# Binder variants against a halobacterial output domain-containing protein

The target is a halobacterial output domain-containing protein from Haladaptatus, or possibly one domain of it.

Target sequence: MEERVPIADWGEIETNLRRFAPDVDDHGPKLVARMGVARFTVARDGHVTAGMPLHEFDGRADSVVFDHDAGVIRIERAGLTYVFRRP

Starting minibinder sequence: QPPIEYFRVRLRIIRTDNPGARPRYLSMPINKRQVRELQREIRRLAAENPNAKIEIFPEDEPVPLGISEAEQERRFQEMLAELRRIAASQ

This is the structural model for those sequences.
């Protein structure tokens, strides 16, 4: 089951990100998750960076969808979805 | 200067106004600048075509091209053109 979390629901963003990733640092306005060579950051204002060494997303998001079973985060902005897979 | 690395991207295009329509797919190797350009193009297409949803599935492993950078750029522009046709289709 996927968990779609609006950015405004920050408590759920933190809860789901800490469930998804083993190494999450709280930097106040943003959370930084590290997963080996991958890095995912999400800020309270909706700015997301998500990337592997070869590809990245960097921009505002409306919501983040956590698929904990598949190890996938989908970053949603209007009609765009960027799929980030846990390495 | 490190060489340009390419990785495969898959796109899935879904018409939300036609529940019987099958998703459409596009795929090719692209580089990091091109994935940023692709994201910008998709945002523009989504604004123009509210009944199209476009998903980007980048792969994590680099791939060899086997073609020149100029030919890869031409094919990338053709993929964008095809994406525009699919997003605008009825």

All structures and binding outcomes described here come from computation, not from measurement.

## The third strand and the loop beyond it

Candidate 1 combines Glu55Asp, in the binder's third strand, with Asp60Leu, in the following loop. Glu55 rests against target Thr81, while Asp60 touches target Met52 and hydrogen-bonds to target His55. Predicted binding is much weaker than for the starting design, which is retained. The variant cannot be placed reliably on the target. Leucine's inability to form the side-chain hydrogen bond may matter, but this pair does not separate the two edits.

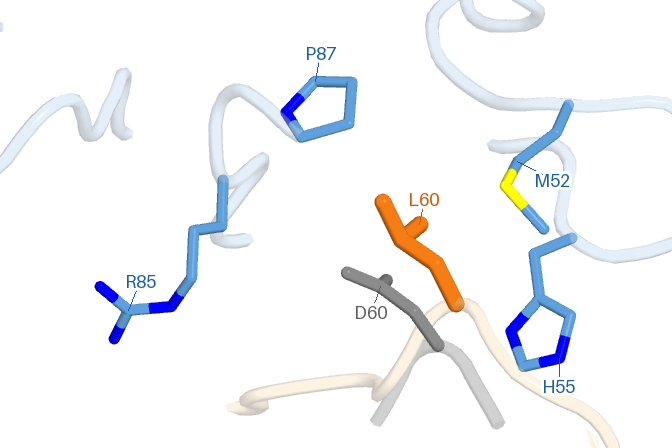
Binder edit Asp60Leu, with the old side chain in gray, the new one in orange and target Met52, His55, Arg85 and Pro87 in blue. These views use one predicted model apiece and draw its polar contacts as dashes; only those that persist from model to model count as bonds in the text.

Candidate 2 carries Glu59Leu, at a binder loop position that only grazes target His55. The edit is predicted to diminish binding sharply and is dropped. No dependable binding mode emerges, and the marginal original contact does not explain so large an effect.

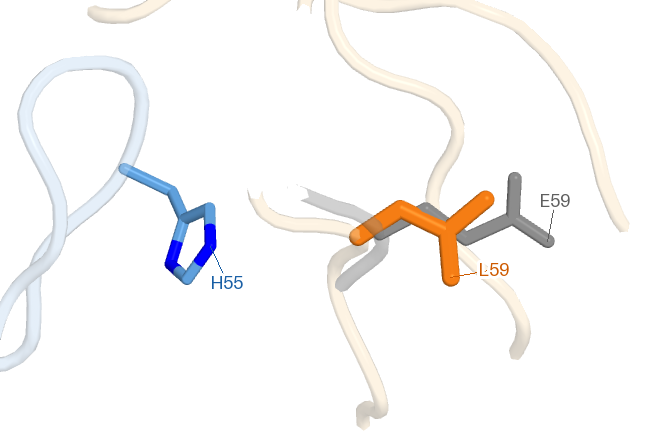
Binder edit Glu59Leu, overlaid on the earlier design's pose, with target His55.

## The first helix

Candidate 3 introduces Lys32His in the binder's first helix, where lysine hydrogen-bonds to the backbone of target Pro53 and lies against target Glu56. Predicted affinity is far lower, so the starting design remains the best design so far. The variant's placement is uncertain. Histidine, shorter and mostly uncharged, probably replaces neither lysine's reach nor its positive charge beside the target's glutamate.

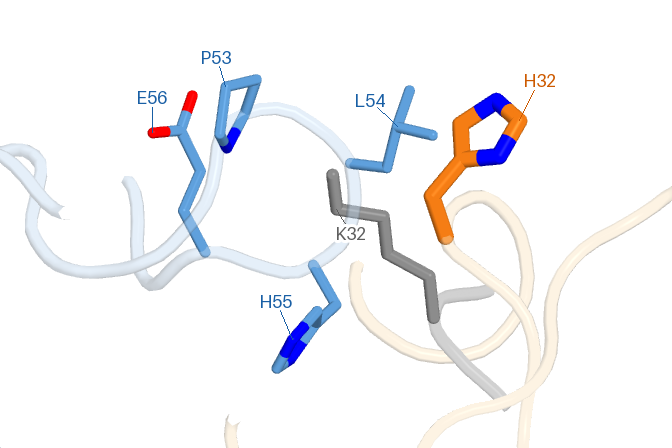
Binder edit Lys32His with target Pro53, Leu54, His55 and Glu56.

Candidate 4 makes the edit Gln39Leu farther along the helix. The glutamine hydrogen-bonds to the backbone of target Glu56 and touches target Tyr82. The modelled interaction gets much stronger, and the edit is carried forward. Leu39 gives up the hydrogen bond and sits against target Phe57 and Tyr82, suggesting that this aromatic patch prefers a hydrophobic partner to an amide. Elsewhere, binder Arg43 gains a hydrogen bond to the backbone of target Asp58, and binder Ile56 loses contact with target Leu80.

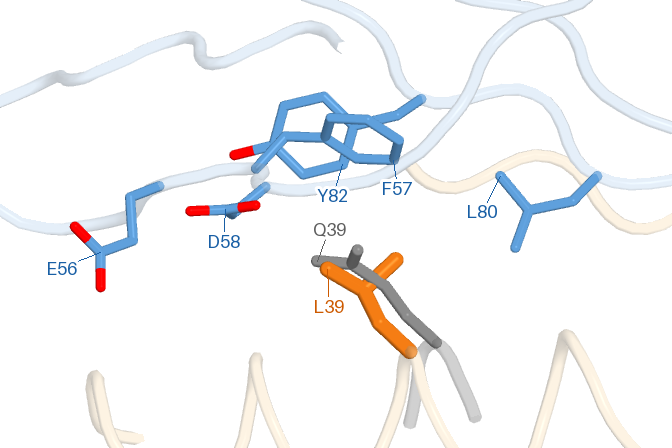
Binder edit Gln39Leu with target Glu56, Phe57, Asp58, Leu80 and Tyr82.

## The sheet and its neighboring helix and loop

Candidate 5 pairs Phe7Met, in the binder's first strand, with Ile54Asp, in the third. Phe7 contacts target Leu54 and His55, and Ile54 forms backbone hydrogen bonds with target Gly79 and Thr81. Against the best design so far, predicted binding is far weaker, and neither edit is kept. No reliable structure of the complex is obtained. Losing the aromatic ring or putting a charge into the strand pairing could each be responsible.

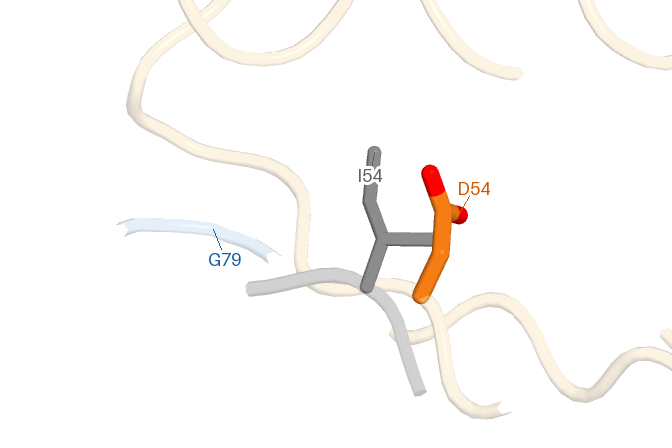
Binder edit Ile54Asp with target Gly79.

Candidate 6 contains Glu55Tyr and Asp60Met. Binder Glu55 touches target Thr81; Asp60 touches target Met52, hydrogen-bonds to target His55 and, in this background, forms a salt bridge with target Arg85. The pair is predicted to diminish binding greatly and is set aside. The new contacts cannot be assigned with confidence. Methionine lacks aspartate's polar group, a plausible cost, although the bulky tyrosine may also contribute.

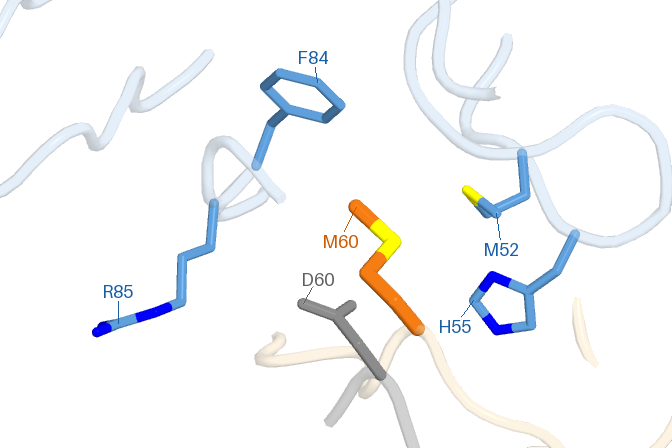
Binder edit Asp60Met with target Met52, His55, Phe84 and Arg85.

In candidate 7, Val35Phe enlarges a binder helix residue that touches target His55. Predicted affinity is higher, making this the best design so far. Phe35 reaches target Glu56 and Tyr82 as well as His55, so the ring probably covers surface that valine leaves open. Its neighbors adjust: binder Leu39 and Ile56 lose contact with target Tyr82, binder Lys32 loses contact with target His55, and Ile56 again meets target Leu80.

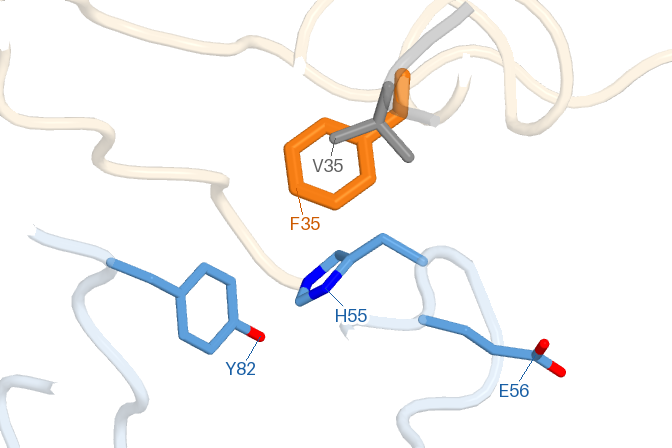
Binder edit Val35Phe with target His55, Glu56 and Tyr82.

Candidate 8 carries Glu59Ala, shortening the binder loop residue that brushes target His55. The modelled interaction gets much weaker, and glutamate stays. Ala59 makes a backbone hydrogen bond to target His55, so the contacts do not account for the decline. Both alanine and leucine remove a negative charge here, which may matter for the loop's shape or for longer-range attraction to the target.

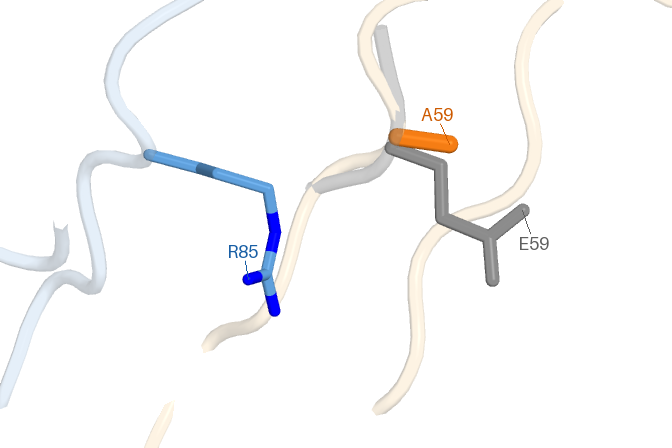
Binder edit Glu59Ala with target Arg85.

Candidate 9 places Ile56Lys in the binder's third strand. The isoleucine lies against target Leu80, and its backbone pairs with target Thr81 and Val83. Predicted affinity is much lower, and the edit is discarded. The binder has no well-defined position on the target. A likely reason is the cost of burying a charged side chain in hydrophobic surroundings beside the paired strands.

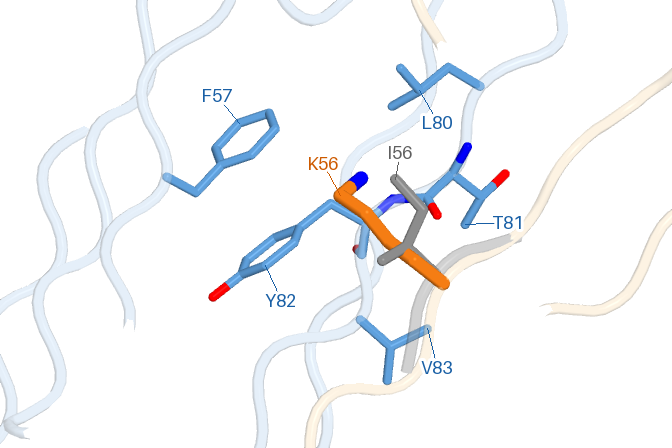
Binder edit Ile56Lys, overlaid on the earlier design's pose, with target Phe57, Leu80, Thr81, Tyr82 and Val83.

Candidate 10 makes the edit Ile54Leu, where the binder's backbone hydrogen-bonds to target Gly79 and Thr81. Predicted binding is essentially unchanged, so isoleucine is retained. Leu54 preserves the backbone pairing, and binder Arg43 picks up a contact with target Leu80. Because this position interacts mainly through its backbone, a similar aliphatic side chain presumably serves equally well.

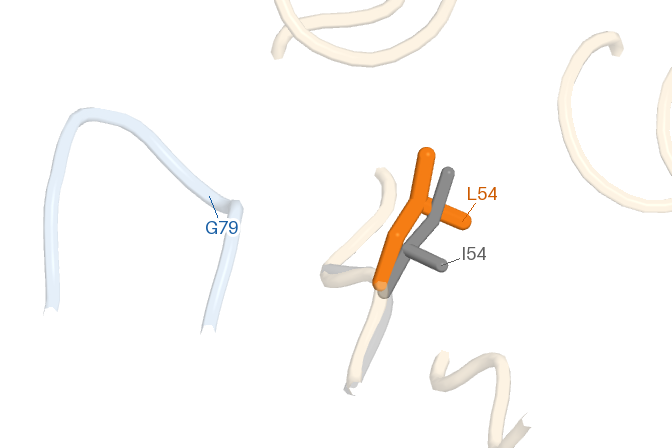
Binder edit Ile54Leu with target Gly79.

## Around target Leu54, His55 and Arg85

Candidate 11 combines Phe35Val with the loop edit Glu61Met. Binder Phe35 contacts target His55, Glu56 and Tyr82, whereas Glu61 only skims target Leu54. Predicted binding is far weaker, and both edits are left behind. Val35 scarcely reaches target His55 and Glu56, Met61 remains marginal, and binder Ile56 shifts from target Leu80 to Tyr82. Removing the ring probably undoes the gain of candidate 7, and losing another loop charge may add to the cost.

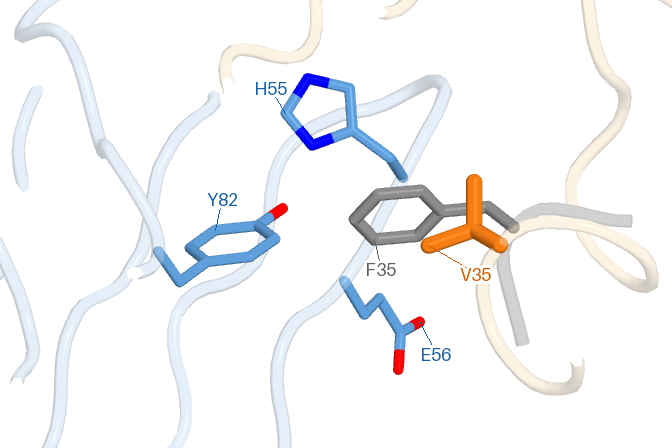
Binder edit Phe35Val with target His55, Glu56 and Tyr82.

Candidate 12 joins Phe7Ser to Pro58Glu. Binder Phe7 rests on target Leu54 and His55, and Pro58, at the end of the third strand, on target His55 and Tyr82. Together the edits are predicted to diminish binding substantially, and they are not adopted. Both new side chains hydrogen-bond to target His55, as does the backbone of binder Ile30, and Glu58 also bonds to target Tyr82. However, binder Asp60 loses its bond to target His55, and binder Phe35 moves from target Tyr82 to Phe57. The added polar contacts apparently do not repay the disturbed packing, though neither edit can be singled out.

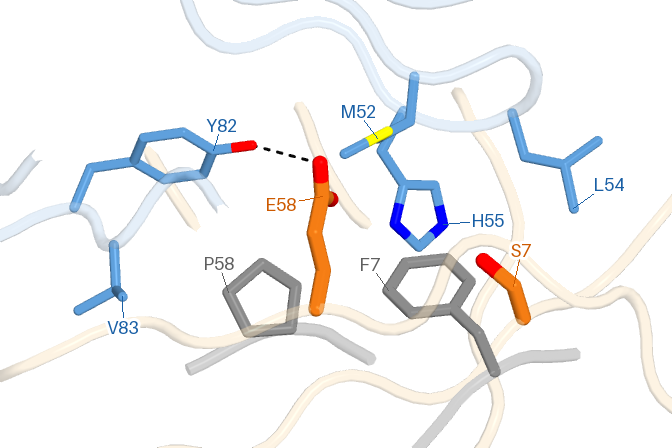
Binder edits Pro58Glu and Phe7Ser with target Met52, Leu54, His55, Tyr82 and Val83.

Candidate 13 carries Ile42Ala in the helix and Asp60Asn in the loop. Binder Ile42 lies against target Leu80, while Asp60 touches target Met52 and hydrogen-bonds to target His55. The pair is predicted to boost binding, and both edits enter the best design so far. Asn60 keeps those loop contacts and adds a hydrogen bond to the backbone of target Arg85. Ala42 hardly reaches target Leu80, which binder Arg43 now contacts. Binder Lys32 gains a salt bridge with target Glu56, while binder Arg10 comes near the like-charged target Arg85. The gain could reflect asparagine's ability to donate hydrogen bonds, repacking around the smaller alanine, or both.

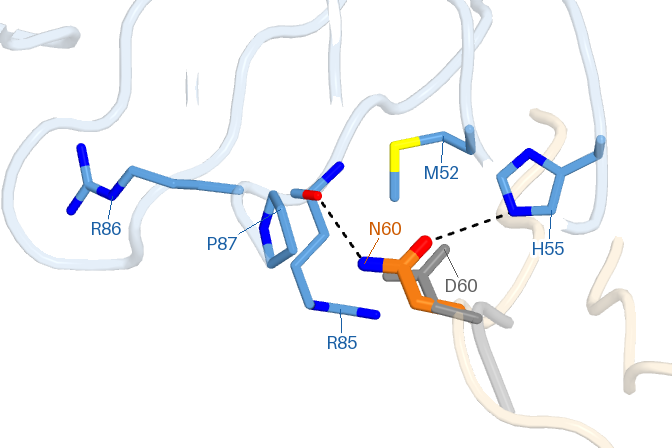
Binder edit Asp60Asn with target Met52, His55, Arg85, Arg86 and Pro87.

## The loop and strand side chains

Candidate 14 introduces Glu59Asp at a binder residue whose backbone now hydrogen-bonds to target His55. Predicted affinity stays about the same, and Glu59 is kept. Asp59 retains that bond and adds a salt bridge with target Arg85, without evident benefit. Tolerance of aspartate, but not of leucine or alanine in earlier backgrounds, suggests that charge matters more here than length.

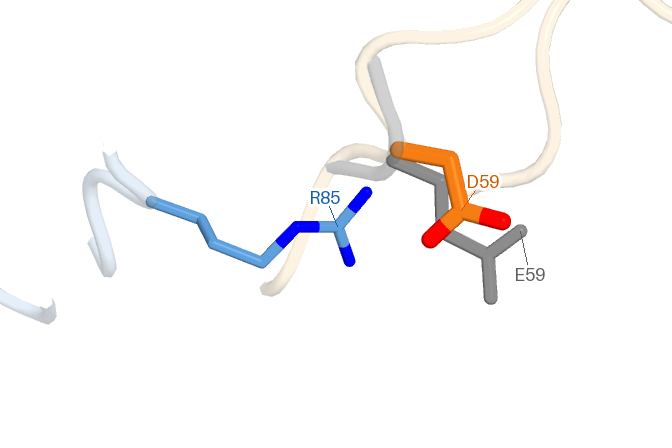
Binder edit Glu59Asp with target Arg85.

Candidate 15 has Glu55Asp alone, at the binder strand position touching target Thr81. The modelled interaction holds roughly steady, and the edit is not carried forward. Asp55 hydrogen-bonds to the threonine, apparently an even exchange for the earlier packing. This points to Asp60Leu as the likelier cause of the decline in candidate 1, although the backgrounds differ.

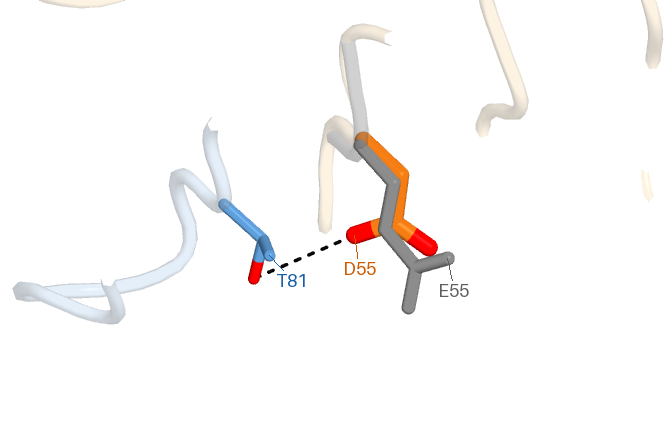
Binder edit Glu55Asp with target Thr81.

Candidate 16 makes the edit Phe7His, changing the binder ring that lies on target Leu54 and His55. Predicted binding is weaker, so phenylalanine stays. His7 touches the same residues, and binder Ala46 gains contact with target Leu80. However, binder Lys32 loses its hydrogen bond to target Pro53 and its salt bridge with target Glu56, and binder Asn60 loses its bond to target Arg85. The smaller, more polar ring may seat the binder less snugly.

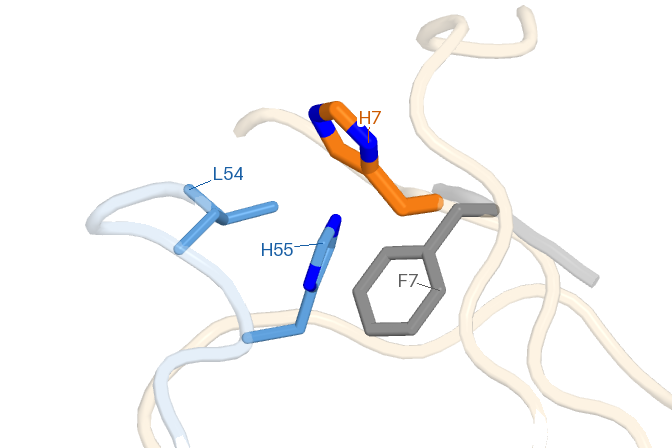
Binder edit Phe7His with target Leu54 and His55.

## The interface as a whole

The best design overall is candidate 13, which carries Val35Phe, Gln39Leu, Ile42Ala and Asp60Asn. Its predicted binding is much stronger than that of the starting design, and its interface is modelled with confidence.

Final sequence: QPPIEYFRVRLRIIRTDNPGARPRYLSMPINKRQFRELLREARRLAAENPNAKIEIFPENEPVPLGISEAEQERRFQEMLAELRRIAASQ

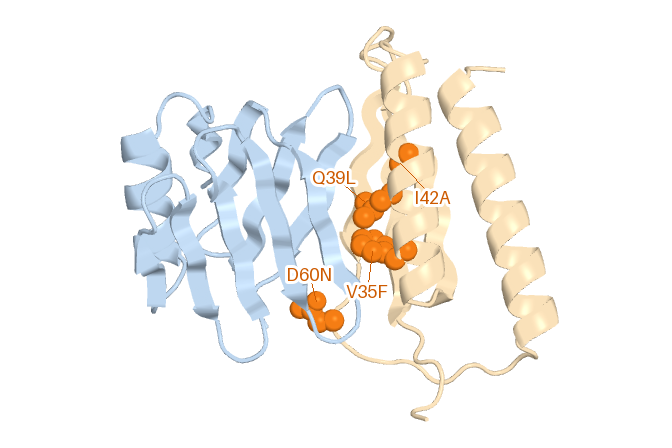
The whole final complex, with the target in pale blue, the binder in pale orange and side chains that differ from the start as orange spheres.

The predictions favor a binder that pairs a strand with the backbone of target Gly79, Thr81 and Val83 and covers the adjoining surface with hydrophobic side chains. In that binder strand, they favor isoleucine or leucine at position 54 and isoleucine at 56, and accept either acidic residue at 55. In the helix, the clearest gains come from phenylalanine at 35, against target His55 and Tyr82, and leucine at 39, against target Phe57. Binder Phe7 and Pro58 complete the packing around target His55.

Around this core, the predictions favor lysine at binder position 32, facing target Pro53 and Glu56, an acidic residue at 59, and a small hydrogen-bonding residue at 60, where asparagine does best in combination with Ala42. They disfavor lysine at 56, histidine at 7 or 32, and nonpolar residues at 59. On the less certain evidence of paired edits, they also argue against acidic residues at 54 or 58, loss of the ring at 7, and hydrophobic side chains at 60.